Side-chain changes in a minibinder against a bacterial PIN domain protein

Target, a bacterial PIN domain-containing protein: MSGGVVLDAGAFIALERRSEKMAVLARRFARSKTPLVTSAGVVAQVWRSGGRRQVPVAFLLARTEVIDLSAQVARTLGLMLAASGASDAIDAHVALLARERGWPVLTSDPADLHAIDATLTVERI

Starting minibinder, 83 residues: EEELSLSDKIIYFRLLFEGGERAAEKFFELMDVPEEDREEFRAIYEAYVKLRESGLSEEDFDSAADALAERFFSVLERDEERR

Predicted structure:
């Protein structure tokens, strides 16, 4: 595996909830030194207090490159939403990151991502 | 309220420290770790790096790394209790 993985909010939530599938994936990422990327918008969806319950989220987030949602990126997301008929700008940002890199997305919600870009490779968690 | 299992702690420890010093420092900032505890975490990180460079078998490396993970979580859990 030479590529990386884009993380949706579901990946962080799955670790928070002690998903065994996500734990297995996290071990794989550590061993293979897989690059991990997410949207700053995803951080807004998942980060709350940083308390004890969110320790797993902090571990994953610290290991993940967070990509800002700049004004220029936001305009691109608007065009993607217009073209697809979708409405979730954060899903669009995740899709864009995956498209730009040719990387799969880890998500609890493959249909939402495929609504924006049906060509994406998604891994359901 | 679910507590982290030992196996989860080991996974998270390795996920973090395989990300290098930058990942470790981001974690300290996210968790608002006190500076005196950050010094101990950095020592654990340096021990992990030396362990990774040691040429141990996978089994011996895993065992030693698990001991470092337990040490790391001992400090982290102490900090959480003081909040």
């Amino acid at each position: 595996m030479s590529g990386g993985v884009v993380l949706d909010a579901g990946a962080f939530i799955a670790l928070e909830r002690r998903s065994e599938k996500m734990a297995v994936l996290a071990r794989r990422f550590a061993r293979s030194k897989t690059p991990l990327v997410t949207s700053a918008g995803v951080v807004a969806q998942v980060w709350r207090s940083g308390g004890r319950r969110q320790v797993p989220v902090a571990f994953l987030l610290a290991r993940t490159e967070v990509i800002d949602l700049s004004a220029q990126v936001a305009r691109t997301l608007g065009l993607m939403l217009a073209a697809s008929g979708a409405s979730d700008a954060i899903d669009a940002h995740v899709a864009l990151l995956a498209r730009e890199r040719g990387w799969p997305v880890l998500t609890s919600d493959p249909a939402d991502l495929h609504a924006i870009d049906a060509t994406l490779t998604v891994e359901r968690i | 309220e679910e507590e982290l299992s030992l196996s989860d702690k080991i996974i998270y420890f390795r996920l973090l420290f395989e990300g290098g010093e930058r990942a470790a420092e981001k974690f300290f900032e996210l968790m608002d770790v006190p500076e005196e505890d950050r010094e101990e975490f950095r020592a654990i990180y340096e021990a992990y790096v030396k362990l990774r460079e040691s040429g141990l078998s996978e089994e011996d490396f895993d065992s030693a790394a698990d001991a470092l993970a337990e040490r790391f979580f001992s400090v982290l859990e102490r900090d959480e209790e003081r909040r």

The site was a largely helical surface of the target, with a nonpolar patch formed by Pro56, Ala58, Phe59, Leu60 and Ala62, bordered by Arg18, Arg27, Arg31 and Arg63. The starting binder covered it mainly with helices 1 and 2, while helix 4 also reached target Phe59 and the N-terminal loop lay beside target Arg18. All structures and binding effects described here were computed, and none was tested experimentally. Each trial modified the current lead, initially the starting design, and was compared with it.

In trial 1, Leu16Ile was predicted to reduce affinity. Both side chains at this helix 1 position lay against target Phe59, so the contacts did not explain the loss. Isoleucine branches closer to the backbone and may have suited the helix or the available space less well.

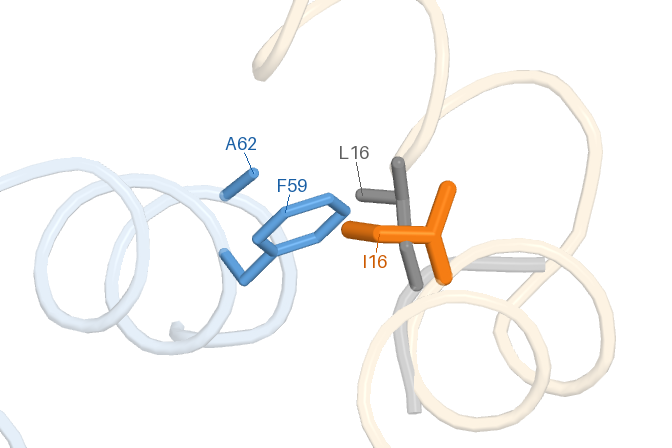
Leu16Ile beside target Phe59 and Ala62, with the old side chain in gray, the new one in orange and target residues in blue. Here and below, any dashes link polar atoms that lie close in one sampled model; the description keeps to bonds found in a majority of the models.

In trial 2, Asp8Ile/Ile11Val/Leu16Lys/Phe27Leu gave a far weaker predicted hit than the current lead. The variant could not be placed reliably on the target. In the lead, binder Asp8 had grazed target Arg18 and Ala23, Ile11 had met target Ala26 and Arg27, and Leu16 and Phe27 had both touched target Phe59. A lysine charge beside that ring was a plausible liability, but no single change could be blamed.

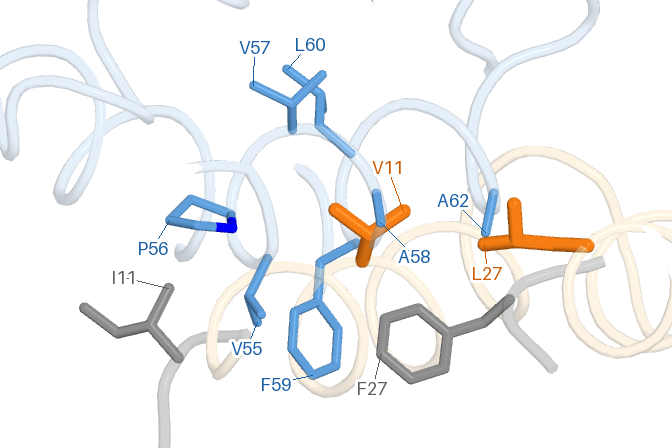
Phe27Leu and Ile11Val, overlaid on the earlier design's pose, with target Val55 through Leu60 and Ala62.

In trial 3, Ala47Glu moved modeled binding upward, and the variant became the current lead. Neither residue at this helix 3 position kept a steady contact with the target. The added negative charge may have complemented the arginine-rich target from a distance, but the contacts offered no explanation.

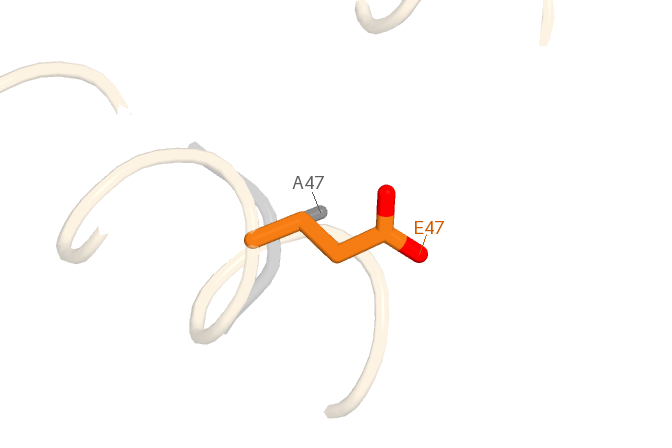
Ala47Glu, with no target residue near enough to be drawn.

In trial 4, Phe72Val was a strongly affinity-reducing change in the model. The helix 4 phenylalanine had rested against target Phe59, which the shorter valine hardly reached. The salt bridge from binder Glu58 to target Arg31 and the backbone hydrogen bond from binder Leu15 to target Arg63 also disappeared. The large ring probably both enclosed Phe59 and helped position the rest of the binder.

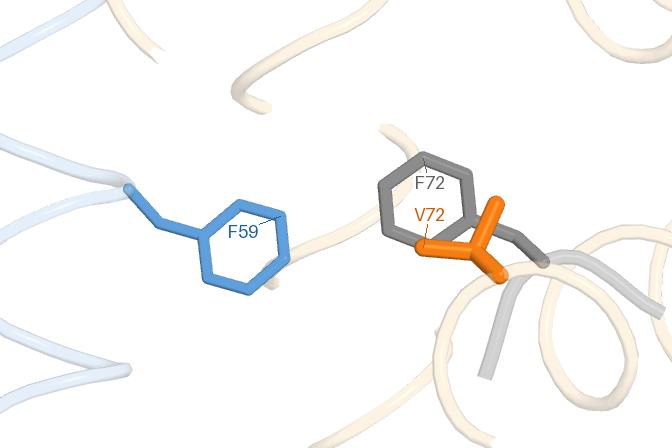
Phe72Val beside target Phe59.

In trial 5, the binder with Leu4Asp was predicted to be a weaker hit. Leu4, in the N-terminal loop, had lain against target Arg18, whereas aspartate found no lasting partner despite its complementary charge. The backbone hydrogen bond from binder Glu3 to Arg18 was lost, as were contacts from binder Leu15 to target Ala30 and binder Leu76 to target Phe59. Nonpolar contact with the arginine may have held the loop in place.

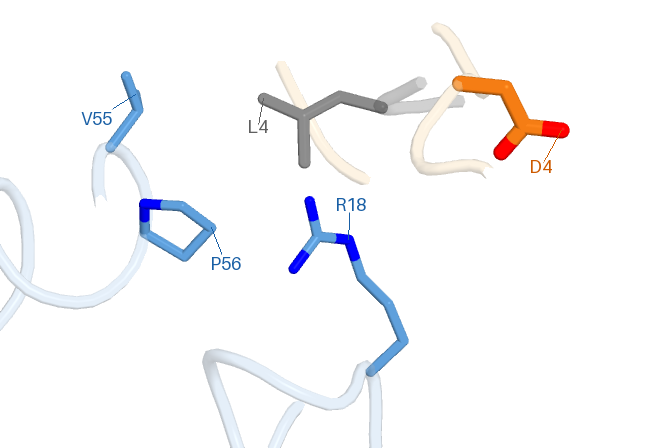
Leu4Asp with target Arg18, Val55 and Pro56.

In trial 6, Phe27His sent predicted binding sharply downward. On helix 2, Phe27 had covered target Ala58, Phe59 and Ala62, and histidine retained only Phe59. Helix 1 contacts also rearranged: binder Ile11 left target Ala26 and Arg27, while binder Asp8, Tyr12 and Glu18 gained contacts that evidently did not compensate. The smaller, more polar ring appeared poorly matched to this nonpolar surface.

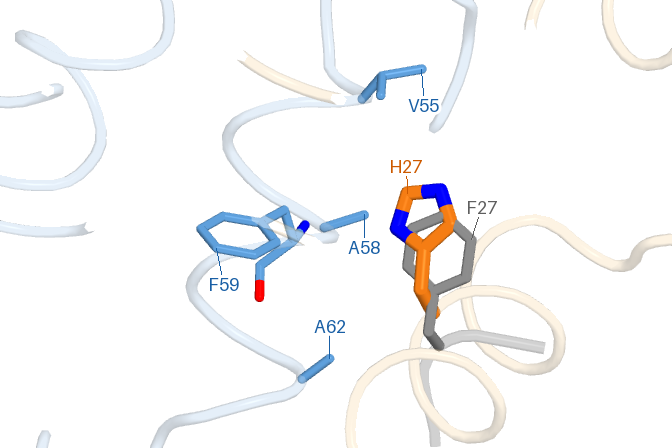
Phe27His with target Val55, Ala58, Phe59 and Ala62.

In trial 7, Glu3Ala/Tyr12Ile/Leu16Gln/Glu18Ile greatly reduced predicted affinity. No dependable binding arrangement emerged. In the lead, binder Glu3 had made a backbone hydrogen bond to target Arg18, Tyr12 had contacted target Leu15, Pro56 and Phe59, and Glu18 had met target Ala30. As in trial 2, a polar residue replaced Leu16 next to target Phe59, although the accompanying changes left its share of the loss uncertain.

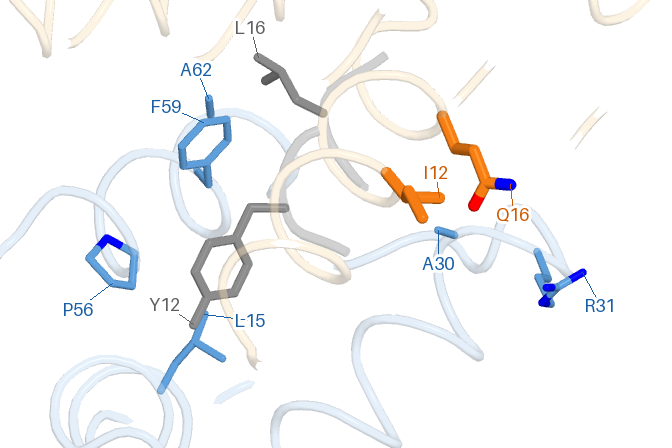
Tyr12Ile and Leu16Gln, overlaid on the earlier design's pose, with target Leu15, Ala30, Arg31, Pro56, Phe59 and Ala62.

In trial 8, Ile11Leu/Ala23Leu/Lys26Asp/Asp62Glu was a much weaker modeled hit than the current lead. Binder Lys26 had touched target Ala62 and hydrogen-bonded to the backbone of target Leu61 and Thr64; aspartate did neither. Leu11 kept target Arg27 but exchanged Ala26 for Ala23, binder positions 23 and 62 stayed peripheral, and the salt bridge from binder Glu58 to target Arg31 broke. Losing the lysine, whose amine can donate hydrogen bonds to backbone carbonyls, was a likely but unisolated contributor.

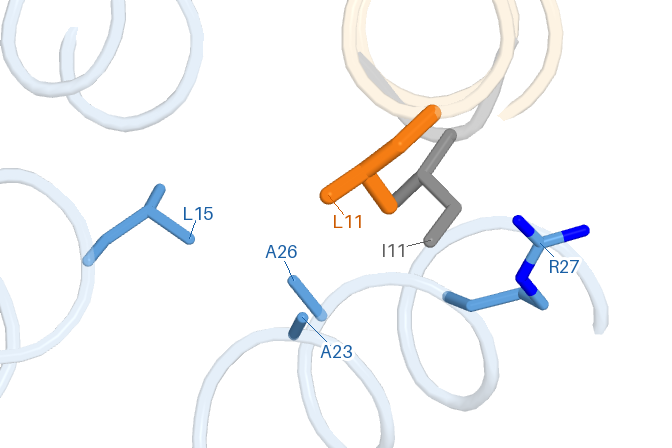
Ile11Leu with target Leu15, Ala23, Ala26 and Arg27.

In trial 9, Leu15Ile moved computed binding steeply downward. Binder Leu15, on helix 1, had fitted against target Ala30, Leu60 and Arg63. Isoleucine kept the backbone hydrogen bond to Arg63 but lay against target Ala26 and Arg27 instead, and binder Ile11, Phe27 and Leu76 also lost contacts. Because the two residues are isomers, shape probably mattered more than hydrophobicity here.

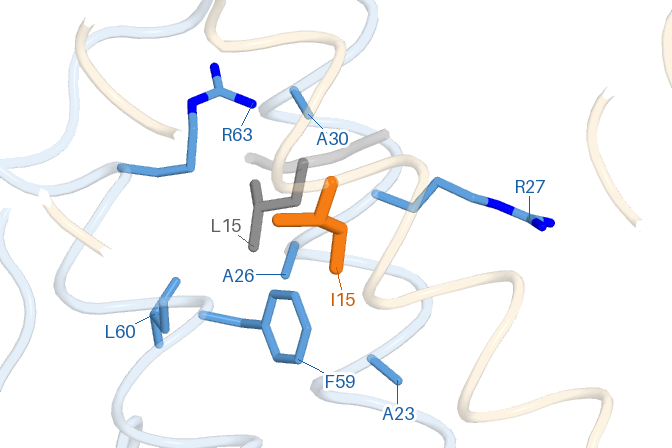
Leu15Ile with target Ala23, Ala26, Arg27, Ala30, Phe59, Leu60 and Arg63.

In trial 10, Glu18Ser was predicted to enhance affinity, and it joined Ala47Glu in the current lead. The helix 1 serine preserved the contact with target Ala30 and added a hydrogen bond to target Arg63, suggesting that a short hydroxyl side chain fitted this spot better than a long acid. Elsewhere, an unfavorable approach of binder Arg14 to target Arg31 disappeared, though so did the binder's Glu58 salt bridge and its Leu15 contact with target Ala30.

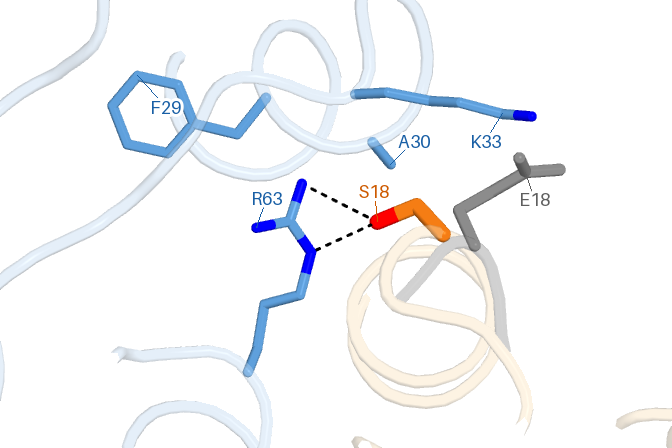
Glu18Ser with target Phe29, Ala30, Lys33 and Arg63.

In trial 11, the binder with Ile11Tyr/Leu16Ala/Arg52Gln/Phe72Leu was a far weaker predicted hit. Its position on the target could not be established with confidence. The changes shrank binder Leu16 and Phe72, both neighbors of target Phe59, and added bulk where Ile11 had met target Ala23 and Arg27. Any benefit from removing the charge of binder Arg52 near target Lys33 was masked. Thinner coverage of Phe59 was a plausible cause, consistent with trial 4.

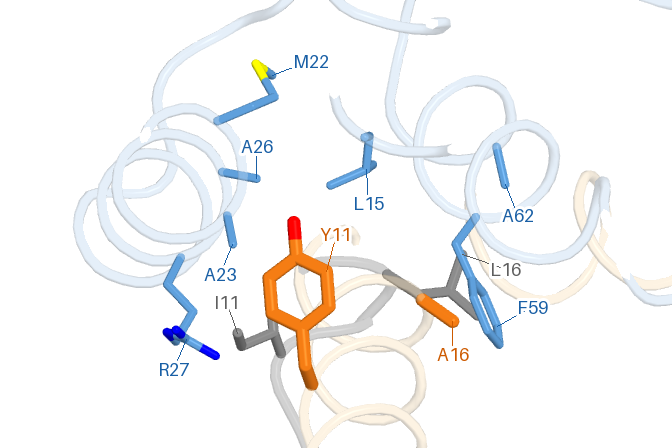
Ile11Tyr and Leu16Ala with target Leu15, Met22, Ala23, Ala26, Arg27, Phe59 and Ala62.

In trial 12, Phe13Tyr moved binding far downward in the model. Phe13, on helix 1, had only brushed target Phe59, and tyrosine made no persistent target contact. So small a difference did not account for the loss. The added hydroxyl may have been hard to accommodate among the binder's own side chains.

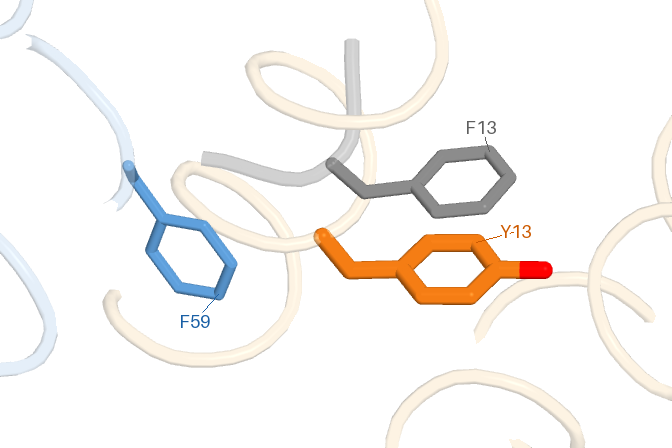
Phe13Tyr beside target Phe59.

In trial 13, Phe13Ile was predicted to be affinity-neutral and was not carried forward. Isoleucine made fuller contact with target Phe59 than phenylalanine had, without an evident benefit. Together with trial 12, this suggested that position 13 needed nonpolar character but not an aromatic ring.

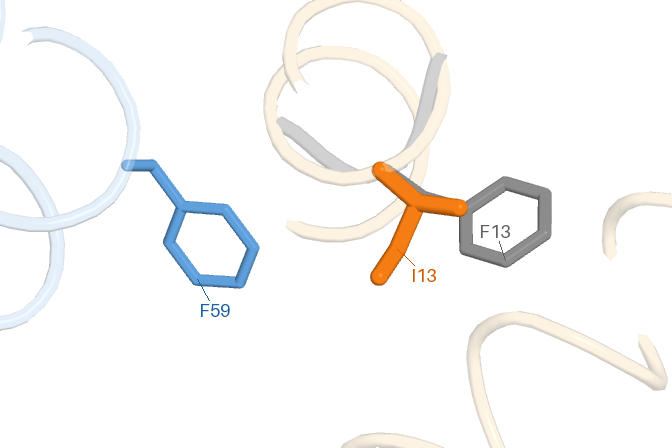
Phe13Ile beside target Phe59.

In trial 14, Glu2Pro/Ser5Thr/Asp8Glu/Ile11Asp produced a stronger predicted hit, and all four changes entered the current lead. Binder Ile11 had touched target Ala23 and Arg27; aspartate stayed against Arg27 and formed a salt bridge with it. At target Arg18, binder Pro2 kept the backbone hydrogen bond and added nonpolar contact, Thr5 came into light contact, and Glu8 preserved the salt bridge that Asp8 had made in the preceding lead. Binder Leu15 also regained target Ala30. Better pairing with these arginines probably helped, but the individual contributions were not separated.

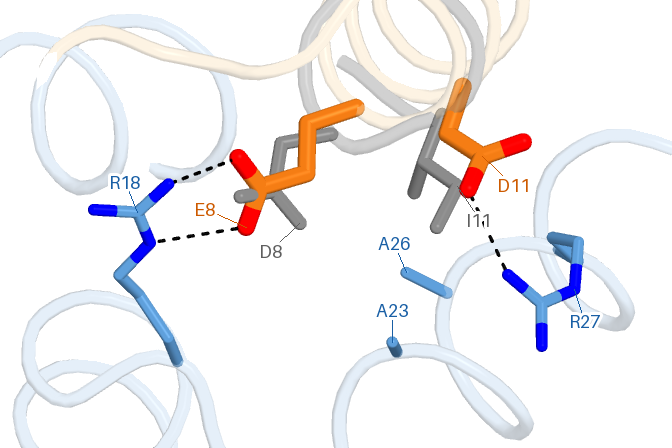
Ile11Asp and Asp8Glu with target Arg18, Ala23, Ala26 and Arg27.

In trial 15, Glu81Ala moved predicted binding neither up nor down, and the lead was retained. Neither side chain at this position near the end of helix 4 engaged the target consistently, which fitted the lack of effect.

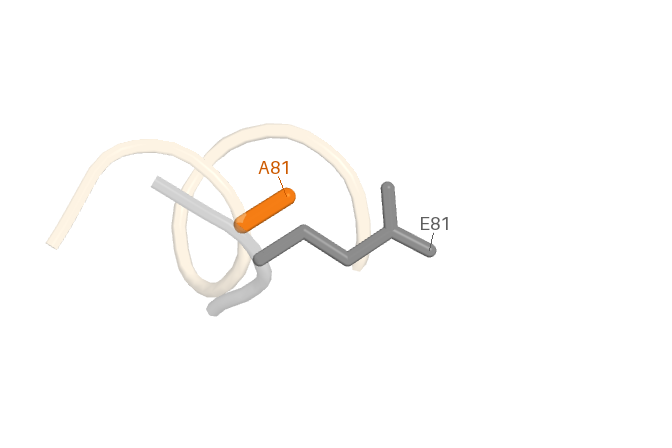
Glu81Ala, with no target residue within drawing range.

In trial 16, Tyr12His was an affinity-neutral change in the model and was not adopted. Histidine maintained the tyrosine's contacts with target Leu15, Pro56 and Phe59. Unlike binder position 27, this helix 1 position apparently accommodated a smaller polar ring.

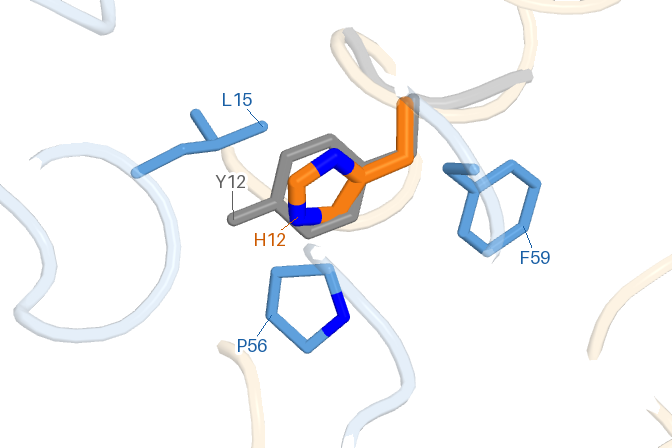
Tyr12His with target Leu15, Pro56 and Phe59.

The best design overall came from trial 14 and carried Glu2Pro/Ser5Thr/Asp8Glu/Ile11Asp/Glu18Ser/Ala47Glu. It had a confidently modeled interface and was predicted to bind far better than the starting design.

Final minibinder: EPELTLSEKIDYFRLLFSGGERAAEKFFELMDVPEEDREEFRAIYEEYVKLRESGLSEEDFDSAADALAERFFSVLERDEERR

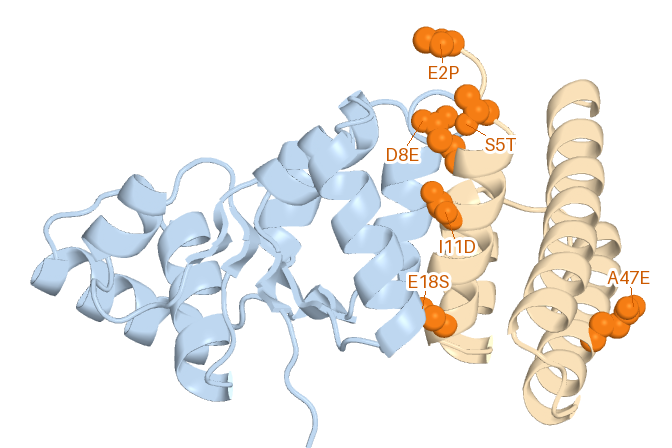
The final complex, with the target in pale blue, the binder in pale orange and side chains that differ from the start as orange spheres.

The predictions favored a closely fitted nonpolar center around target Phe59. On the binder, this meant phenylalanine at positions 27 and 72, leucine rather than isoleucine at 15 and 16, phenylalanine or isoleucine at 13, and tyrosine or histidine at 12. Binder Leu30, Met31 and Phe73 completed the patch but were never varied. At the rim, the predictions favored pairing with the target's arginines: Ser18 with Arg63, Leu4 with Arg18 and, as part of a combined change, Asp11 with Arg27 and Pro2 and Glu8 with Arg18. Binder Lys26 appeared worth retaining for its hydrogen bonding to the target backbone, and Glu47 was favored without any steady contact.

The predictions argued against smaller or more polar side chains at binder positions 27 and 72, a ring hydroxyl at 13 and, on evidence from combined changes, polar residues at 16. They also discouraged adding acids simply because a target arginine lay nearby, since binder position 4 fared better with leucine and position 18 with serine.